# Side-chain swaps in a minibinder against a DUF309 protein

The target was a DUF309 domain-containing protein from Bacillaceae.

Target sequence: MYDQAYIDYLVHFHCDRDYFECHEVLEEHWKKDSAGERKNYWVGFIQIAVGLYHHRRRNFKGAHRMISNAIHLLESEKEIVLKLGIHYDELMQLLRNRKHEIVHNIDYHSMNLPIVDSHLRSLCEKECHTHNITWGVESDLKNEYLIHKHMKRDRTDVILERAKQLRMKKDKS

Starting binder sequence: MTIEEAFQEVVARVKKLAESGALTPEEHRLALFSIKEFKEAEDPEERFYYIFMLLNIAEAALAR

Modelled complex:
């Protein structure tokens, strides 16, 4: 019933705290929707993970921007959040509390999304146990690779090539 | 081409798509947010995130 990309997101979010992979799996999922049917609530979930990535790196400004926009995107999505097996009011309270912590420069601690669907929880916990990881463990703040994963990729050439391709589509008319 | 030059080109394209009605209201709102945040971001990682969002929006609109 749940998309595999969403399950993968939840596993990375709660088990290994790999927020880079959270971003990647949902972004690819979001991109696959038909052009008129892209869902901004996926962007909301992506921005939760990217916000936590920045908070963990002590980039409070970046974290604030991401969490604030995630709140904005999800404020009108109560029915969808509930269909995704998440307690909407608890989710929004967690995000507002995180925003408050970020504004006051309170250091990062892990977040667990309020999953209320026991079937979804069981699917995700099974995946975590396959890797001998307990659901909901705190981030390993000594894992420099995970903490700085986005910064260790050189993405400049990808951006420049995509911008050139975007320009050329117009110029070829 | 520099990252800043790429940003300006992608923004120009996104604005034309918005003017022609090619963006959904949600895409337009996300594009405006991403443009603003790219300009204000001090961390290169944040700037990459926002330009990727603009590219995704423009590419999706052109694929329709």

None of these binders was made or assayed; all structures and binding effects are predictions.

## Candidate 1: R29K and F33Q

In the binder's second helix, Arg29 grazed target His72, and Phe33 lay against target Asn69. Together, the swaps gave a predicted gain, and both were carried forward.

Lys29 settled against target His72, while Gln33 stayed on target Asn69 and added a hydrogen bond to target Gln47. An amide may suit these polar neighbors better than an aromatic ring, although neither swap was tried alone.

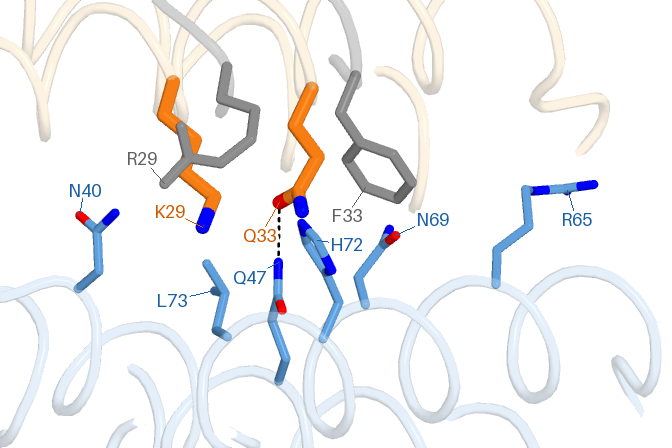
R29K and F33Q are shown with old side chains in gray, new ones in orange, and target residues including Gln47, Asn69 and His72 in blue. The close-ups each come from a single predicted structure, whose polar contacts are dashed; the description keeps to bonds found in a majority of the models.

## Candidate 2: I3Y and E46D

Binder Ile3, in the first helix, touched target Thr156 and Ile159. Binder Glu46, in the third, touched target His54 and Gly62 and formed a salt bridge with target Arg65. Predicted affinity fell relative to the best design so far, and the pair was dropped.

Tyr3 kept only the Ile159 contact. Asp46 hydrogen-bonded to target His54 but lost the salt bridge, perhaps for lack of reach. Either swap could have been responsible.

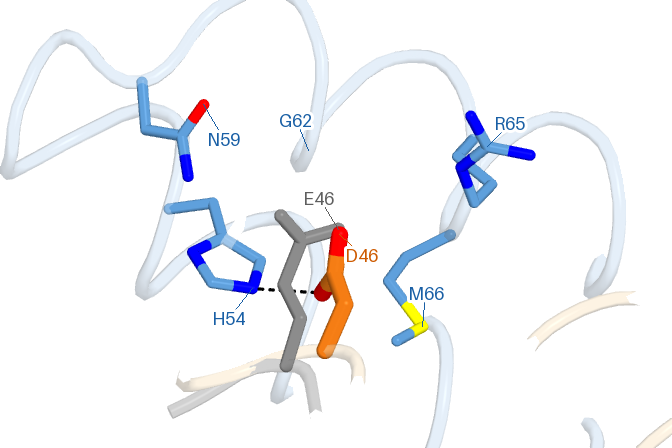
E46D is shown with target His54, Gly62 and Arg65.

## Candidate 3: E46Q and Y49V

On the binder's third helix, Glu46 paired with target Arg65, while Tyr49 touched target His23 and Met66 and hydrogen-bonded to target Gln47. The calculation strongly disfavored this combination, which was discarded.

No reliable binding arrangement emerged. Losing a charge, a large hydrogen-bonding ring, or both could explain the result.

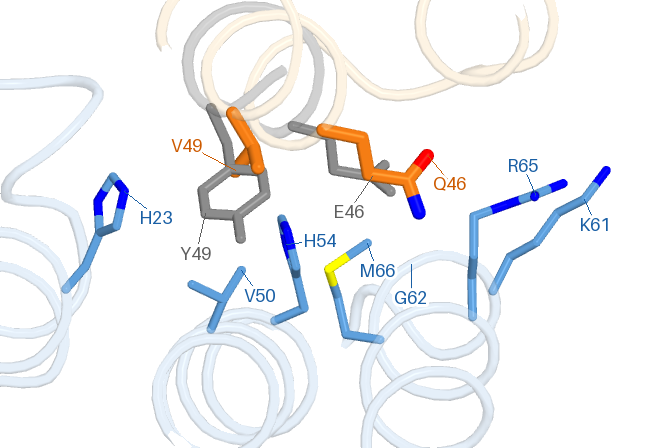
E46Q and Y49V appear among target His23, His54, Arg65 and Met66.

## Candidate 4: E59I

Glu59, late in the binder's third helix, formed a salt bridge with target Arg162. Isoleucine brought a large predicted loss, so glutamate stayed.

The modelled complex was too uncertain to interpret, but a hydrocarbon side chain cannot balance arginine's charge, which was probably the difficulty.

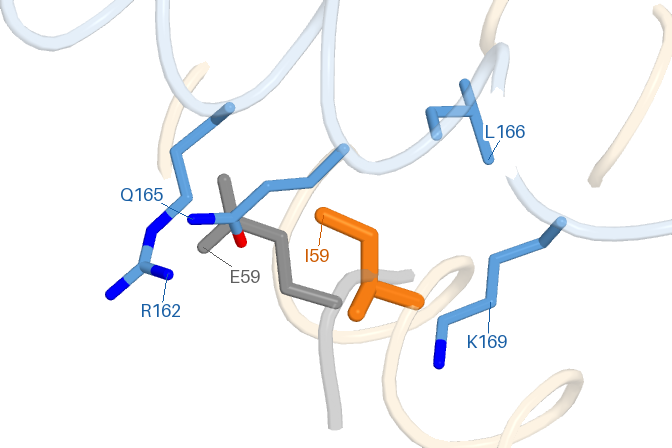
E59I is drawn beside target Arg162, Leu166 and Lys169.

## Candidate 5: E9F

Glu9, on the binder's first helix, made a salt bridge with target Arg167. The phenylalanine variant was expected to be a weaker binder and was set aside.

The ring rested on target Leu166 and Arg167, but the salt bridge vanished, as did a hydrogen bond from binder Arg13 to the target backbone. The added packing apparently did not repay these losses.

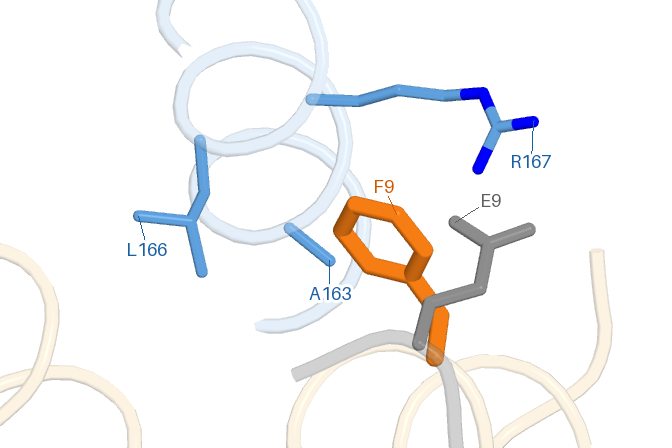
E9F is shown near target Ala163, Leu166 and Arg167.

## Candidate 6: T2S and E45A

Thr2, near the binder's N-terminus, brushed target Leu160. Glu45, on its third helix, touched target His150, hydrogen-bonded to target Tyr53 and the Met151 backbone, and paired with target Arg57. Predicted affinity was essentially unchanged, and neither swap was kept.

Ser2 remained peripheral, and Ala45 touched only target Met151, which binder Pro44 now also met. The glutamate's many contacts seemed to add little net benefit.

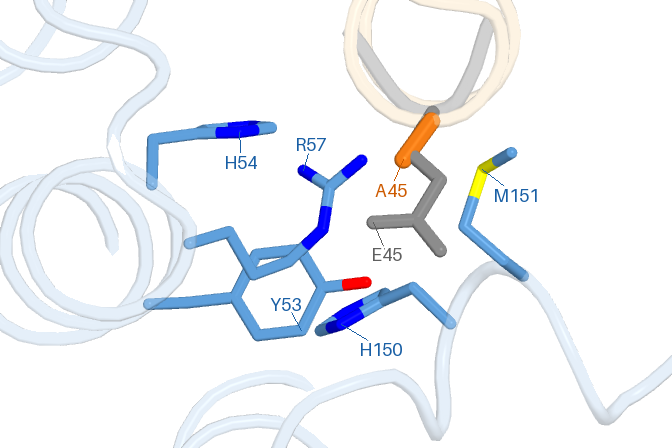
E45A appears with target Tyr53, Arg57, His150 and Met151.

## Candidate 7: A60R

Ala60, on the binder's third helix, made only glancing contact with target Arg38. The swap was predicted to be very harmful and was rejected.

The binder could not be placed with confidence. A long, positive side chain near a target arginine may have caused crowding or repulsion.

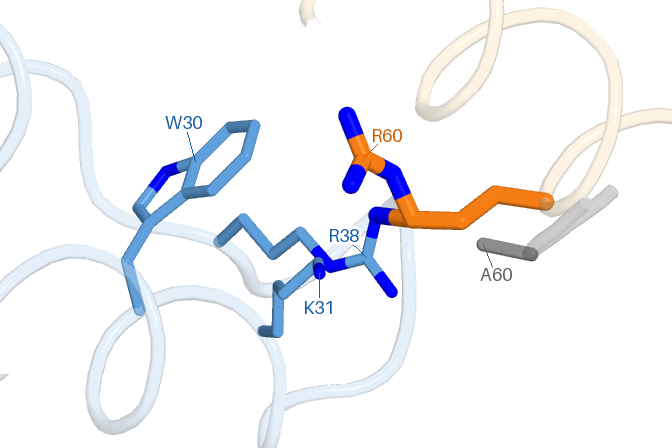
A60R is drawn with target Trp30, Lys31 and Arg38.

## Candidate 8: F48V

Phe48, on the binder's third helix, leaned on target Ile159. With valine, predicted affinity fell sharply, so the ring was retained.

There was no dependable model of the new contacts. Although hydrophobic, valine may have been too short to fill the space, and it is also less suited to helices.

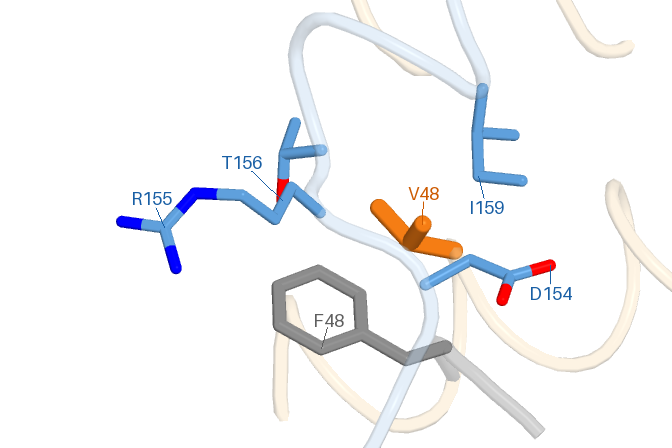
F48V is shown alongside target Asp154, Arg155, Thr156 and Ile159.

## Candidate 9: E46G

Binder Glu46, which touched target His54 and Gly62 and paired with target Arg65, was here changed alone. The result was a large predicted loss, and glycine was not adopted.

The binder's position became uncertain. Glycine removes the side chain and can loosen a helix. All the swaps at this position were consistent with a need for both glutamate's charge and its length.

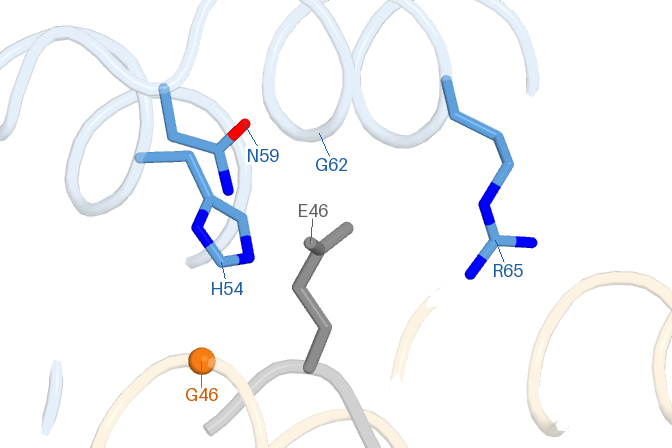
E46G appears near target His54, Asn59, Gly62 and Arg65.

## Candidate 10: E40D

Glu40, toward the end of the binder's second helix, scarcely reached target Arg65. Shortening it was predicted to be harmless but no advantage, so the best design so far stood.

Asp40 was similarly marginal. Keeping the charge at a loosely engaged position probably changed little, despite some added contacts elsewhere.

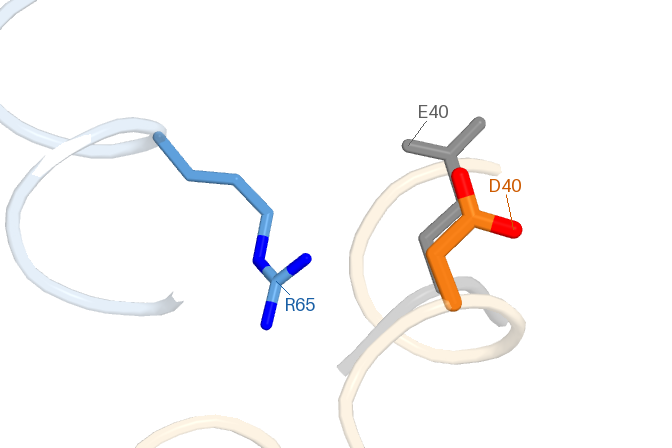
E40D is shown beside target Arg65.

## Candidate 11: L30F

Leu30, on the binder's second helix, nestled among target Asn40, Val43 and Leu73. Phenylalanine was heavily disfavored by the calculation, and leucine remained.

No trustworthy complex was obtained. The space that accommodated leucine may have been too tight for a rigid ring.

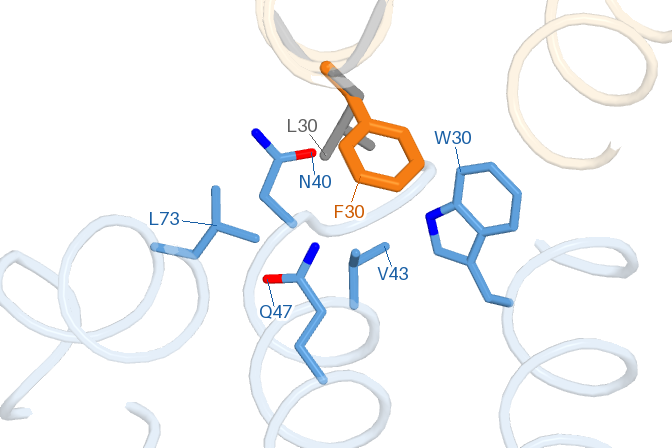
L30F is overlaid on the earlier design's pose, with target Trp30, Asn40, Val43 and Leu73.

## Candidate 12: Y50Q and I57V

In the binder's third helix, Tyr50 lay against target Met66, and Ile57 skimmed target Trp30. This candidate was expected to be a much weaker binder and went no further.

Its contacts could not be assigned reliably. Lost aromatic packing against methionine was one plausible cause, but the valine could also have contributed.

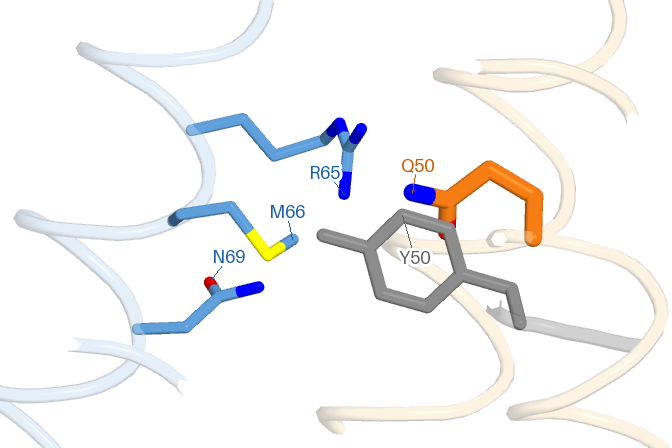
Y50Q is drawn with target Arg65, Met66 and Asn69.

## Candidate 13: E45Q

Binder Glu45 engaged target Tyr53, His150 and Met151 and made a salt bridge with target Arg57. The calculation was indifferent to the swap, which was not carried forward.

Gln45 rested on target His150 and hydrogen-bonded to its backbone. As with alanine, the charge seemed dispensable, perhaps because its interactions only just offset the cost of shedding water.

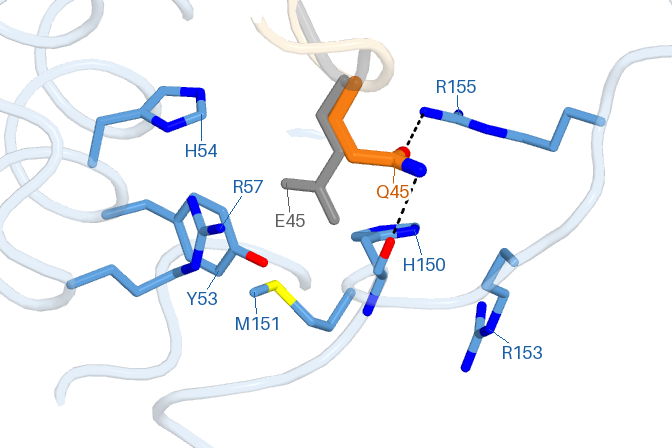
E45Q is shown among target Tyr53, Arg57, His150 and Met151.

## Candidate 14: F48M and L62A

Along the binder's third helix, Phe48 contacted target Ile159, and Leu62 contacted target Leu166 and Lys169. A steep predicted loss ruled out the pair.

The calculation settled on no convincing arrangement. Hydrophobic packing may have suffered at both ends of the helix, though the effects could not be separated.

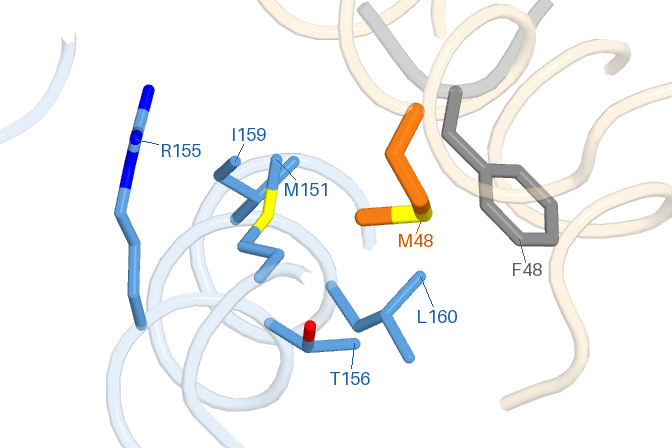
F48M appears with target Arg155, Thr156 and Ile159.

## Candidate 15: F52R

Phe52, midway along the binder's third helix, lay against target Arg155, Val158, Ile159 and Arg162. Predicted affinity rose sharply, making this the best design so far.

Arg52 kept the Ile159 contact and formed salt bridges with target Glu24 and Glu27. Reaching this acidic pair probably outweighed the lost contacts, including the bridge from binder Glu9 to target Arg167. The old ring's contacts alone would not have suggested a positive charge.

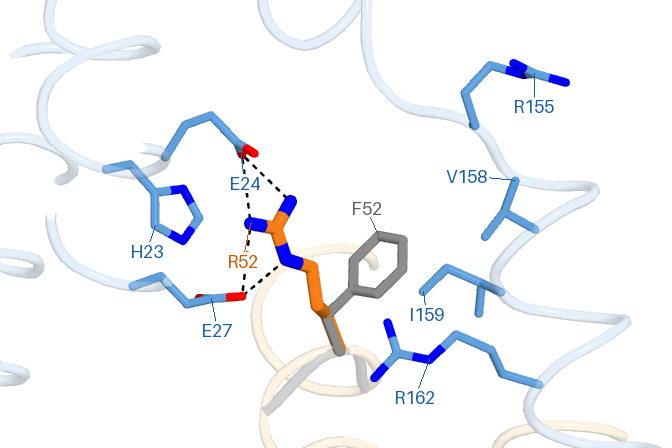
F52R is drawn with target Glu24, Glu27, Ile159 and Arg162.

## Candidate 16: A63R

Ala63, at the end of the binder's third helix, had no lasting contact with the target. Added to the design carrying Arg52, the swap was predicted to be harmful and was dropped.

Arg63 found no steady partner either. Contacts shifted elsewhere, with binder Gln33 losing its hydrogen bond to target Gln47, but nothing local explained the result.

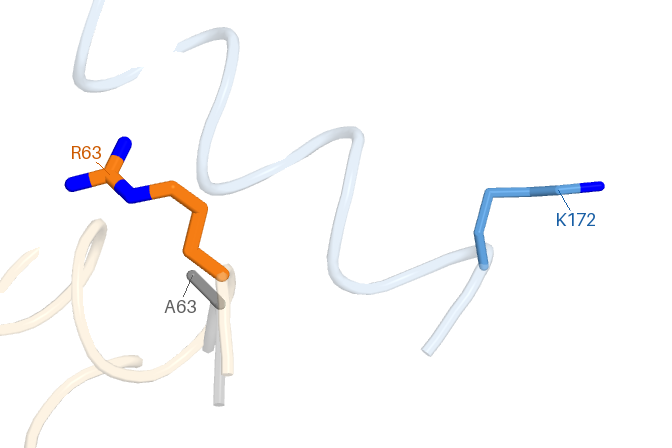
A63R is shown with target Lys172.

## Candidate 17: E37S

Glu37, on the binder's second helix, lay against target Arg65, formed a salt bridge with it, and hydrogen-bonded to target Asn69. Serine was favored by the calculation and was kept.

Ser37 gave up the salt bridge but preserved the other contacts. Nearby, binder Gln33 gained contact with target Leu73 and a hydrogen bond to the backbone of target Asn69. The smaller side chain may have let the helix seat more comfortably.

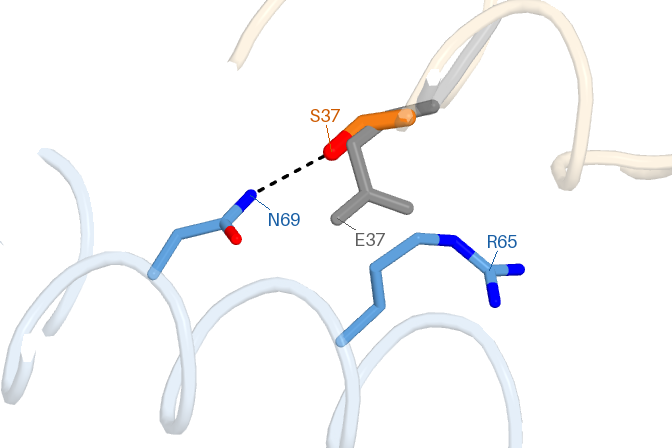
E37S appears beside target Arg65 and Asn69.

## The final design

The best design overall combined R29K, F33Q, E37S and F52R, and was expected to be a much stronger binder than the start.

Final binder sequence: MTIEEAFQEVVARVKKLAESGALTPEEHKLALQSIKSFKEAEDPEERFYYIRMLLNIAEAALAR

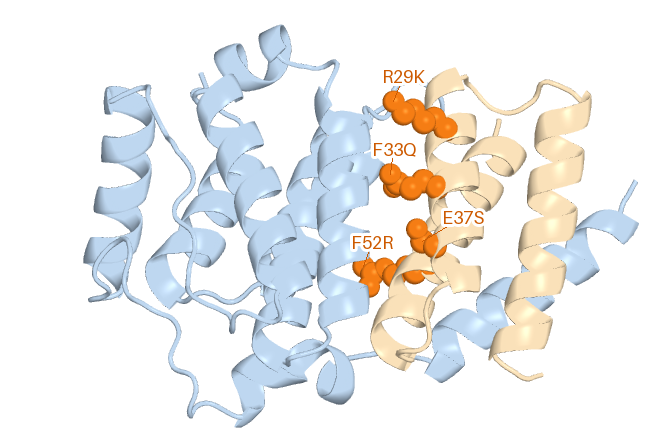
The whole final complex is shown with the target in pale blue, the binder in pale orange, and side chains that differ from the start as orange spheres.

## What this target wants from a binder

The predictions favored well-placed charges along the binder's third helix: Arg52 facing target Glu24 and Glu27, Glu46 facing target Arg65, and Glu59 facing target Arg162. They also favored the ring of binder Phe48 against target Ile159. Binder Tyr49, Tyr50 and Leu62 seemed worth preserving, though each was changed only alongside another residue.

On the binder's second helix, the calculation preferred leucine at position 30, a small polar serine at 37, and Lys29 with Gln33 as a pair. Binder positions 2, 40 and 45 tolerated the swaps tried.

The predictions argued against bulk at binder position 30, arginine at 60 or 63, valine at 48, glycine at 46, and hydrophobic replacements for the glutamates at 9 and 59.